The target is a DUF2442 domain-containing protein from the Pseudomonas fluorescens group.

Target sequence: MDEYVSESTLIPEMPDLFERLELNVDYEITFKDKEALVGQLSLDVNEGRWEASIYSVKLGRRRTFQPDEVLSVTRLGVGLIWSSGEFL

Starting nanobody, numbered sequentially like the target: QVQLQESGGGLVQPGGSLRLSCAASGLTNSINYMSWYRQAPGKERELVATTINTGGSTQYADSVKGRFTISRDNAKNTVSLQMNSLKPEDTAVYYCNLYLYDDGTFTDYWGQGTQVTVSS

In silico complex, binder last:
């Protein structure tokens, strides 16, 4: 007999934006509410859903966010890599 | 090679205004914050206002919100601080700061400071 395995026991699907970002790299993230933060990312699962956090050492500010809050992503040393919901 | 030149400090009566200016030279066109910090006698240096060259949010210390305005001219790498409704507690040495990304890291650069004195 096959055992049922619910999706609640599996790691949730990671959003496309989060899959392509490196955790040991500095980014500038501009949010739809006009905030901009510069720092490195962390990822975690909370209540069955992926979350990203960016920590700004300069400002002493951490912001946890979902992809739909993001206006643009710039990789420091490279340039703009994501805008308006699409990778460039 | 990076140099910061501050100007605009002075003595002013309570309720008065001053405008500080800081020009940065010798830097690459890289992501950076330009900021004003201040240090009163016997106190720790504190962030007053900061802004980033890519646009986006500007941040102020709670004690200066509504009275001080930071602005920057990216073409000249110049930041200014308009200080209105000055109070005796705003008396401090004000320092320009550049927090510059270069070759994988951020580095702080500091000006020499300019004295602001608010007194009757």
């Amino acid at each position: 007999m096959d055992e049922y395995v619910s999706e609640s026991t599996l790691i949730p699907e990671m959003p496309d934006l989060f899959e392509r970002l490196e955790l040991n790299v500095d980014y500038e993230i501009t949010f739809k509410d006009k905030e901009a933060l510069v720092g490195q990312l962390s990822l975690d699962v909370n209540e069955g859903r992926w979350e990203a956090s960016i920590y700004s050492v300069k400002l002493g500010r951490r912001r946890t966010f979902q992809p739909d809050e993001v206006l643009s992503v710039t990789r420091l040393g490279v340039g703009l890599i994501w805008s308006s919901g699409e990778f460039l | 090679q990076v140099q910061l030149q501050e100007s605009g400090g002075g003595l002013v009566q309570p309720g008065g205004s001053l405008r500080l200016s800081c020009a940065a030279s010798g830097l690459t066109n890289s992501i950076n914050y330009m900021s004003w910090y201040r240090q009163a006698p016997g106190k720790e240096r504190e962030l007053v206002a900061t802004t980033i060259n890519t646009g986006g949010s500007t941040q102020y210390a709670d004690s200066v919100k509504g009275r001080f305005t930071i602005s920057r001219d990216n073409a000249k790498n110049t930041v200014s601080l308009q200080m209105n409704s000055l109070k005796p507690e705003d008396t401090a040495v004000y320092y320009c700061n550049l927090y510059l990304y270069d070759d994988g890291t951020f580095t702080d650069y500091w000006g020499q400071g300019t004295q602001v004195t608010v007194s009757s």

All structures and binding effects described here are computed predictions, and none has been measured.

## Design 1: position 33

Changing tyrosine 33 to phenylalanine in the binder's CDR1 is predicted to destabilize the complex severely. In the parent, the starting nanobody, Tyr33 rests against target Val38, Lys58 and Leu59, whereas the variant cannot be placed reliably. Only the hydroxyl is removed, which suggests that it matters, although the parent's contacts do not show why. Tyr33 is kept.

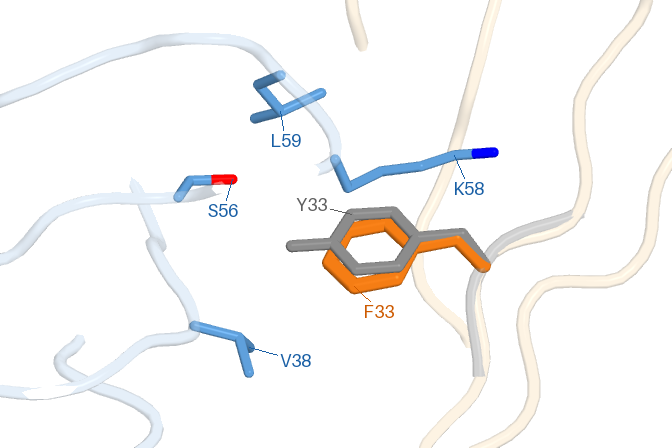
Tyrosine 33 to phenylalanine, laid onto the parent's pose near target Val38, Lys58 and Leu59, with the old side chain gray, the new one orange and target residues blue. These views use one predicted model apiece and draw its polar contacts as dashes; the discussion ignores those that don't recur across predictions.

## Design 2: position 52

With isoleucine 52 changed to leucine in CDR2, the modelled interface improves. Ile52 only grazes target Glu28 and Val38, while Leu52 settles against Val38. Binder Gly56 also gains a backbone-to-backbone hydrogen bond with target Ala36, though binder Thr54 loses its packing on Glu28. Leucine branches farther from the backbone, which may help it reach the nonpolar valine. This design becomes the parent.

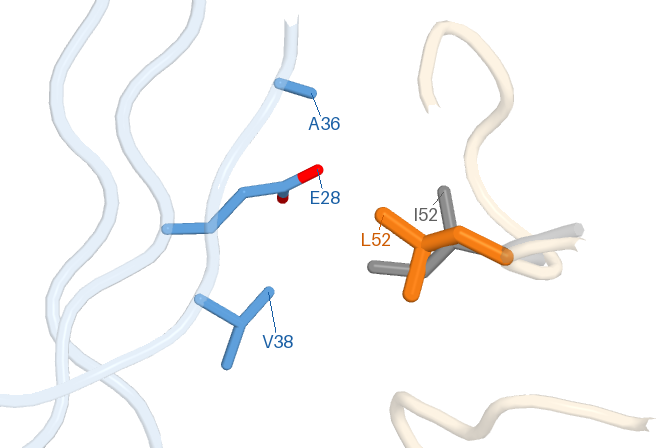
Isoleucine 52 to leucine, with target Glu28, Ala36 and Val38.

## Design 3: positions 52 and 56

Two CDR2 changes, leucine 52 to isoleucine and glycine 56 to phenylalanine, are predicted to destabilize the complex greatly. In the parent these positions contact target Val38 and the Ala36 backbone, respectively; the variant has no dependable binding mode. Ile52 was compatible with a bound model at the start, so crowding by Phe56 is a plausible cause, but it is not tested alone. Both changes are dropped.

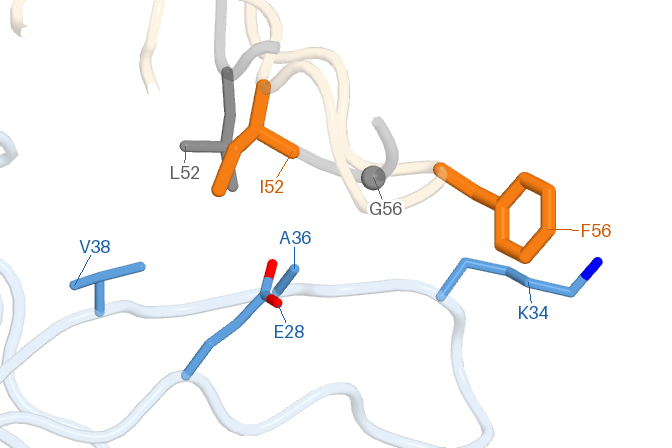
Leucine 52 to isoleucine and glycine 56 to phenylalanine, with target Glu28, Lys34, Ala36 and Val38.

## Design 4: position 99

The change of tyrosine 99 to methionine in CDR3 makes the modelled interface deteriorate sharply. Tyr99 lies against target Lys58, and with Met99 the binder's placement becomes uncertain. A flat aromatic ring can support a lysine's long side chain in a way that flexible methionine probably cannot. The parent is retained.

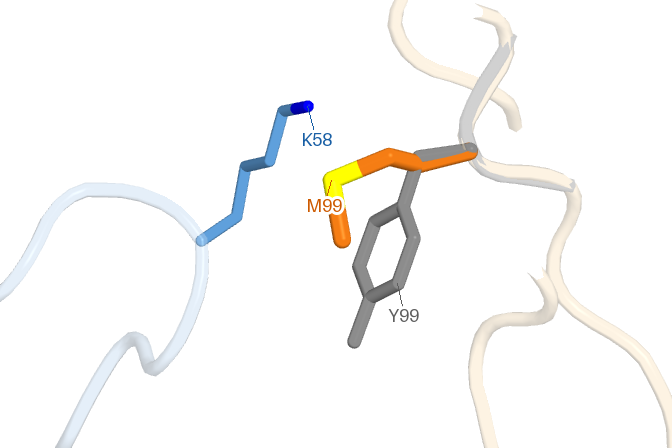
Tyrosine 99 to methionine, laid onto the parent's pose beside target Lys58.

## Design 5: positions 35 and 103

Together, serine 35 to glycine in CDR1 and aspartate 103 to asparagine in CDR3 are predicted to stabilize the complex. The hydrogen bond from Ser35 to target Lys58 disappears, and position 103 makes no lasting target contact in either form. Elsewhere, binder Asp108 gains a salt bridge with Lys58, and binder Thr54 again packs against target Glu28. Removing the serine may free the lysine for a charged partner, but the two changes cannot be credited separately. Both are carried forward.

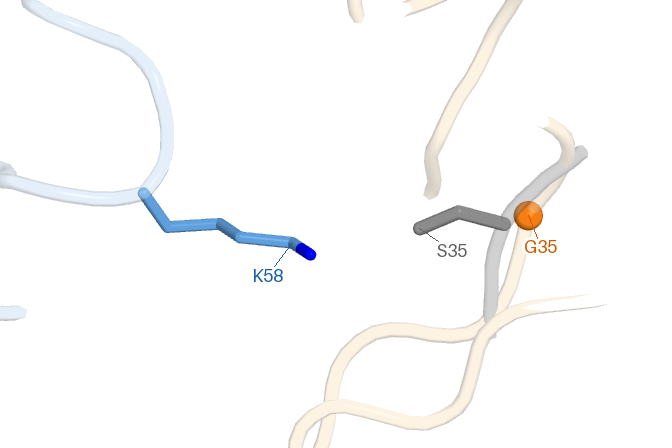
Serine 35 to glycine, with target Lys58.

## Design 6: positions 101 and 106

When CDR3 receives tyrosine 101 to arginine and phenylalanine 106 to leucine, the modelled interface deteriorates greatly. Both parental rings cover target Leu76, in a loop, and Phe106 also meets Val38. No reliable complex emerges for the variant. A charged residue and a smaller aliphatic one probably cover this nonpolar patch less well, though either could be responsible. Neither is kept.

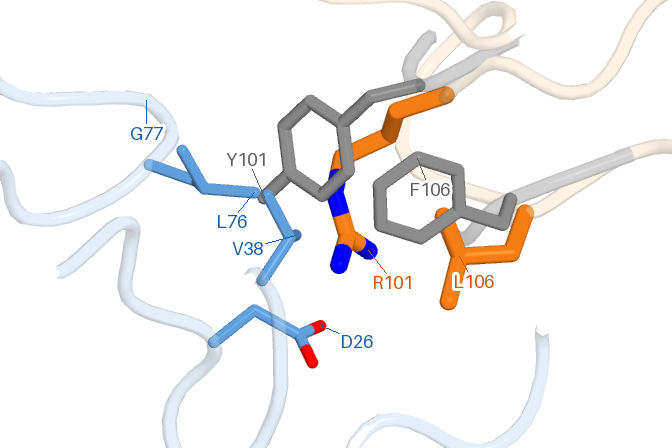
Tyrosine 101 to arginine and phenylalanine 106 to leucine, laid onto the parent's pose near target Val38 and Leu76.

## Design 7: positions 57 and 106

Pairing serine 57 to alanine in CDR2 with phenylalanine 106 to asparagine in CDR3 is predicted to destabilize the complex strongly. Ser57 hydrogen bonds to the backbone of target Ala36, and Phe106 sits on Val38 and Leu76. The variant, which lacks a credible bound position, removes a hydroxyl at one site and offers a polar amide to hydrophobic partners at the other. The effects are not separated, and the parent stands.

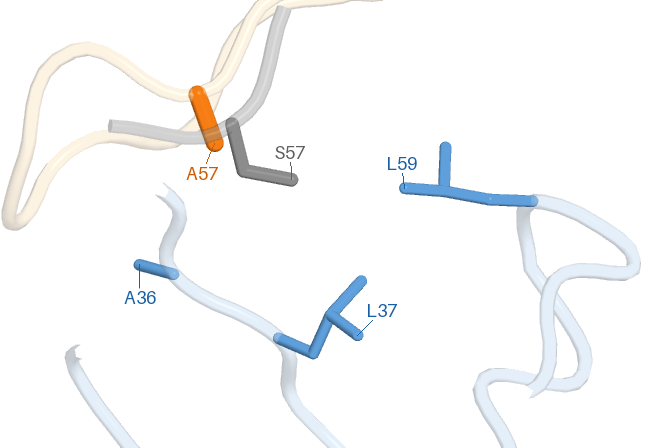
Serine 57 to alanine, laid onto the parent's pose near target Ala36, Leu37 and Leu59.

## Design 8: position 54

Changing threonine 54 to aspartate in CDR2 causes a large deterioration of the modelled interface. Thr54 both hydrogen bonds to and packs against target Glu28, while the Asp54 variant cannot be positioned with confidence. Aspartate normally cannot donate a side-chain hydrogen bond, and its negative charge would be expected to repel the glutamate. Threonine stays.

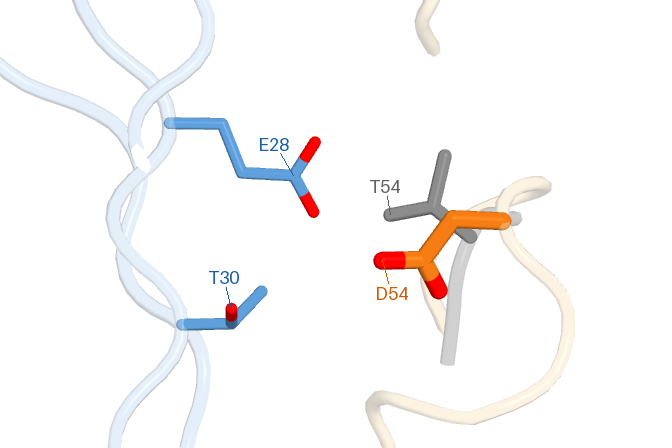
Threonine 54 to aspartate, with target Glu28 and Thr30.

## Design 9: positions 31 and 33

In CDR1, isoleucine 31 to tyrosine and tyrosine 33 to valine are together predicted to destabilize the complex severely. The parent fits Ile31 among target Glu28, Val38 and Leu76, and Tyr33 against Lys58 and Leu59. The variant's orientation is unresolved. Tyrosine may be too large for the first site and valine too short for the second, but their shares are unknown. Both are discarded.

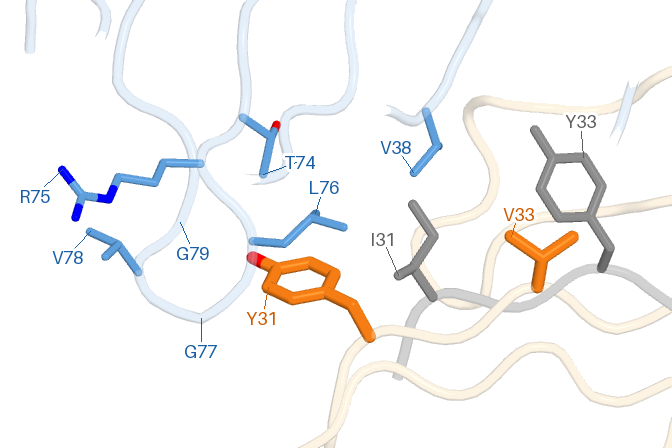
Isoleucine 31 to tyrosine and tyrosine 33 to valine, with target Val38 and the stretch from Thr74 to Gly79.

## Design 10: positions 101 and 106

The CDR3 changes tyrosine 101 to glutamate and phenylalanine 106 to tyrosine make the modelled interface deteriorate steeply. The parent's contacts from both rings to target Leu76, and from Phe106 to Val38, give way to an uncertain complex. Each change adds polarity beside a hydrophobic surface, and Glu101 might also repel nearby target Asp26. This pair cannot distinguish those explanations and is not adopted.

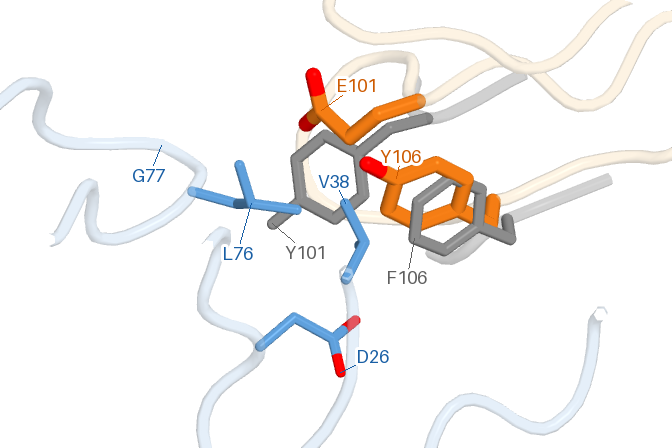
Tyrosine 101 to glutamate and phenylalanine 106 to tyrosine, with target Asp26, Val38 and Leu76.

## Design 11: position 99

Converting tyrosine 99 to glycine is predicted to destabilize the complex substantially. Gly99 hardly reaches target Lys58, which the ring had covered. Other contacts go too: binder Ile31 with target Glu28, binder Phe106 with target Leu76, and the backbone hydrogen bond from binder Gly56 to target Ala36. These scattered losses suggest that Tyr99 helps set the position of the whole binder. It remains in the parent.

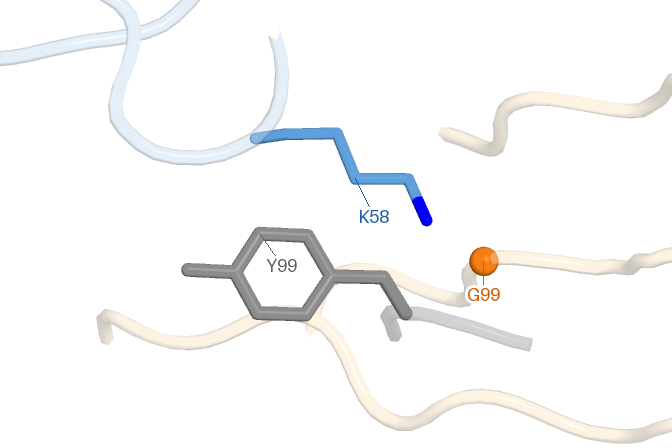
Tyrosine 99 to glycine, with target Lys58.

## Design 12: positions 57 and 104

With serine 57 to methionine in CDR2 and glycine 104 to glutamine in CDR3, the modelled interface improves. Ser57's hydrogen bond to the target Ala36 backbone is exchanged for packing of Met57 against target Glu35, Leu37, Leu59 and Arg61. Binder framework residue Tyr37 also gains packing on target Lys58. Position 104 has no persistent target contact before or after. A long, flexible side chain filling the space between the target's strands and helix is the likelier explanation, although it is not isolated. Both changes enter the parent.

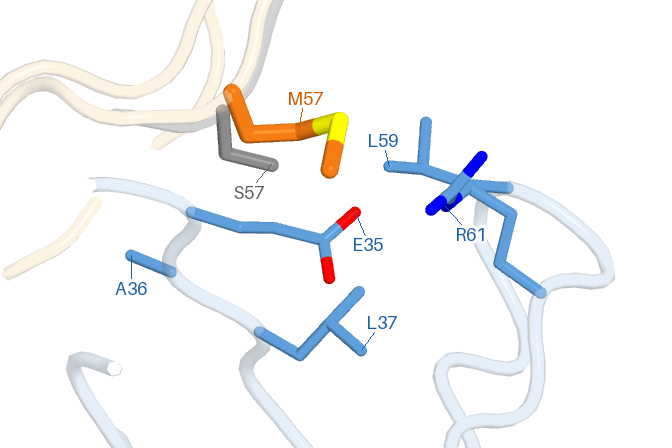
Serine 57 to methionine, with target Glu35, Ala36, Leu37, Leu59 and Arg61.

## Design 13: position 99

For tyrosine 99 to glutamate, the modelled interface deteriorates markedly. Glutamate could in principle pair with target Lys58, yet replacing the ring that lies along that lysine leaves no trustworthy complex. Taken with methionine and glycine, this suggests that the site needs a broad aromatic surface, for which opposite charge is no substitute. The parent is unchanged.

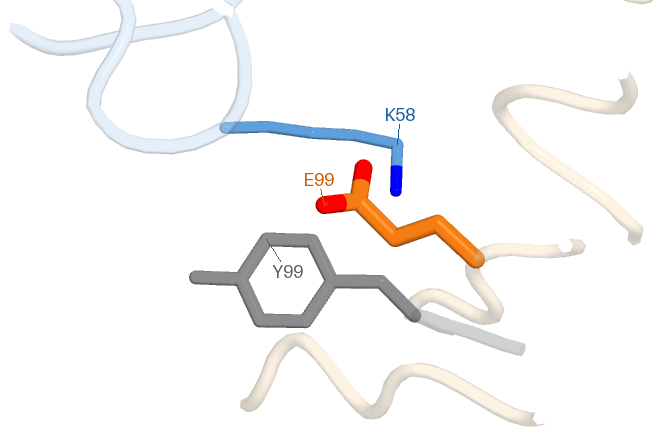
Tyrosine 99 to glutamate, with target Lys58.

## Design 14: position 106

On its own, phenylalanine 106 to tyrosine is predicted to destabilize the complex greatly. Phe106 contacts target Val38 and Leu76, and adding a hydroxyl leaves the binder without a well-defined placement. The site may have neither room nor a polar partner for that group. This change could therefore account for design 10 without any contribution from Glu101. Phenylalanine is retained.

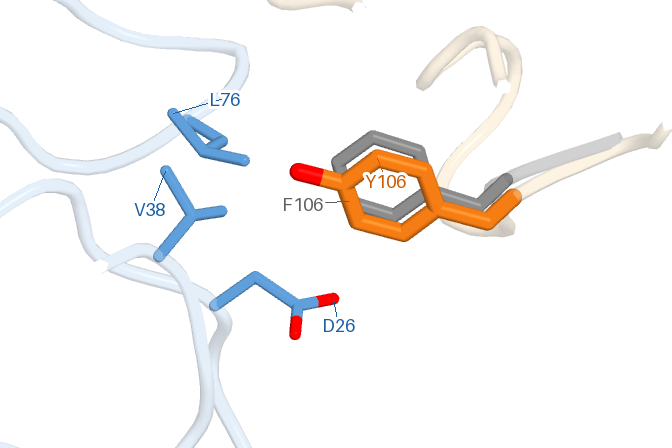
Phenylalanine 106 to tyrosine, laid onto the parent's pose near target Asp26, Val38 and Leu76.

## Design 15: positions 54 and 59

Combining threonine 54 to histidine with glutamine 59 to arginine, both in CDR2, is predicted to destabilize the complex strongly. His54 preserves the hydrogen bond and packing with target Glu28. Binder Arg59 still leans on target Leu59, but its hydrogen bond moves from the backbone of that residue to the backbone of Lys58. Binder Tyr37 loses packing on Lys58, Met57 loses target Leu37, and Gly56 loses its bond to target Ala36. The larger side chains may keep local contacts while displacing their neighbours. Neither is tested alone or carried forward.

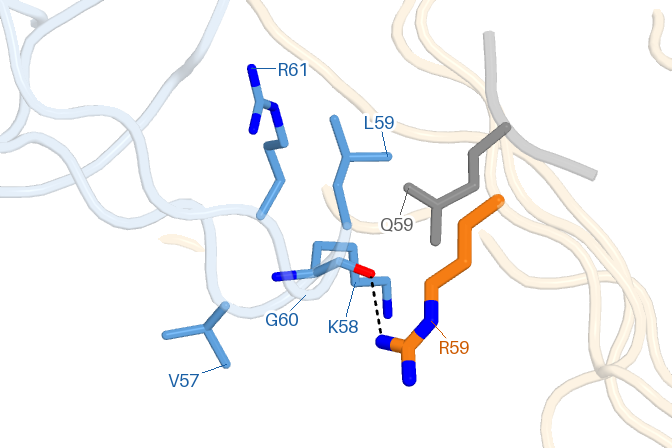
Glutamine 59 to arginine, with the target segment from Val57 to Arg61.

## Design 16: positions 99 and 101

A large deterioration of the modelled interface follows tyrosine 99 to glutamate together with tyrosine 101 to leucine. The parental rings rest on target Lys58 and Leu76, respectively, and the variant has no convincing bound arrangement. Glu99 alone has a similar effect in design 13, so little can be learned about Leu101. Both tyrosines stay.

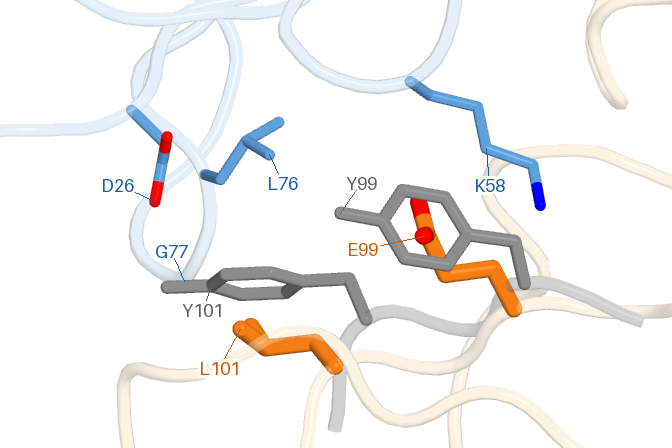
Tyrosine 99 to glutamate and tyrosine 101 to leucine, laid onto the parent's pose near target Lys58 and Leu76.

## Design 17: position 56

Changing glycine 56 to isoleucine is predicted to destabilize the complex considerably. Ile56 keeps the backbone hydrogen bond with target Ala36 and adds packing against Lys34, while binder Met57 loses contact with target Glu35. That exchange hardly explains so large an effect. The loop may need a backbone shape that glycine adopts easily, which would also fit the Phe56 variant. Glycine is kept.

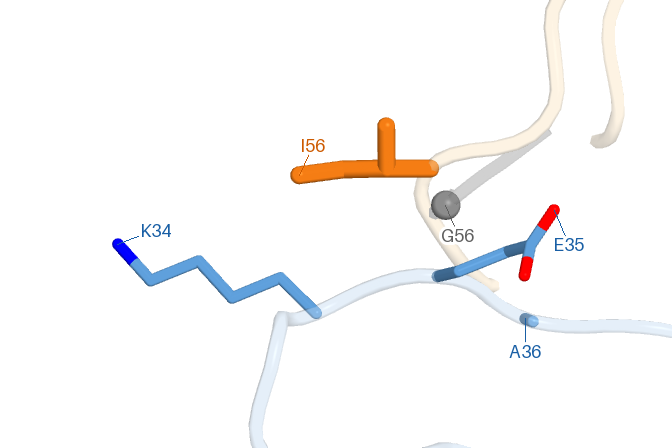
Glycine 56 to isoleucine, with target Lys34, Glu35 and Ala36.

## Design 18: position 31

With isoleucine 31 changed to methionine, the modelled interface deteriorates sharply. Ile31 nestles among target Glu28, Val38 and Leu76, whereas the Met31 variant cannot be placed reliably. Both residues are hydrophobic, so the compact, branched shape probably matters, consistent with the Tyr31 variant in design 9. The change is dropped.

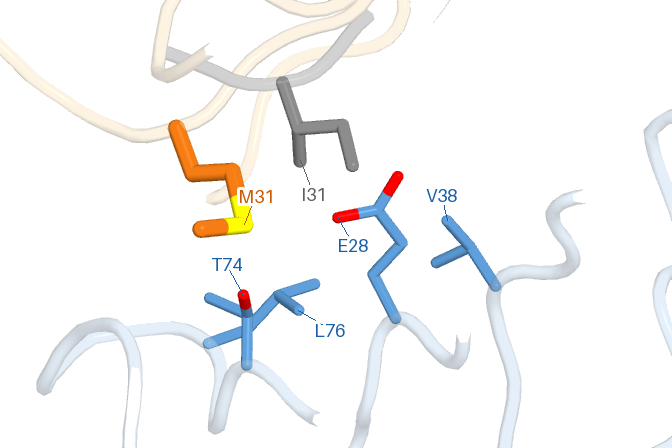
Isoleucine 31 to methionine, with target Glu28, Val38, Thr74 and Leu76.

## Overall design and target preferences

The best overall is design 12, which carries serine 35 to glycine, isoleucine 52 to leucine, serine 57 to methionine, aspartate 103 to asparagine and glycine 104 to glutamine. Its modelled interface improves greatly on the start, although it is predicted with only moderate confidence.

Final sequence: QVQLQESGGGLVQPGGSLRLSCAASGLTNSINYMGWYRQAPGKERELVATTLNTGGMTQYADSVKGRFTISRDNAKNTVSLQMNSLKPEDTAVYYCNLYLYDNQTFTDYWGQGTQVTVSS

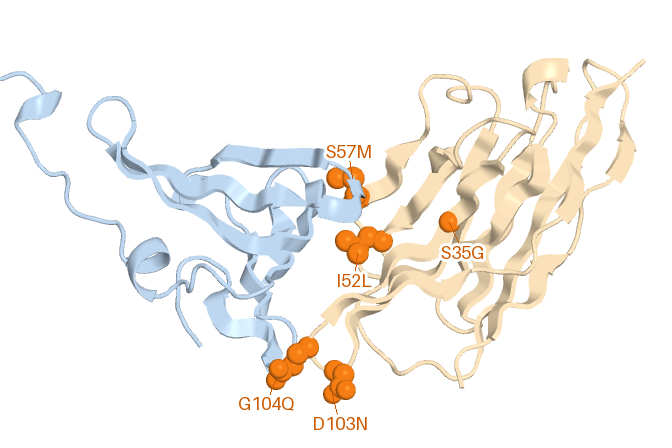
The whole final complex, with the target pale blue, the binder pale orange and side chains that differ from the start as orange spheres.

The predictions favor a binder that surrounds target Lys58, with Tyr33, Tyr37 and Tyr99 packing against it, Tyr37 and Asn97 providing hydrogen bonds, and Asp108 supplying the opposite charge. They also favor closely fitted nonpolar cover for target Val38 and Leu76, from branched Ile31 and Leu52 and aromatic Tyr101 and Phe106. In CDR2, the preferred arrangement has a small, neutral hydrogen-bond donor at 54 facing target Glu28, glycine at 56 beside the Ala36 backbone, a long hydrophobic side chain at 57, and glutamine at 59 against target Leu59. The evidence for positions 35, 57, 59, 101, 103 and 104 comes only from paired changes.

The predictions argue against losing the ring at binder position 99, placing negative charge at 54, or adding bulk at 56. Even conservative changes are disfavored at closely fitted sites, including removing the hydroxyl of Tyr33, adding one to Phe106, and exchanging Ile31 for methionine.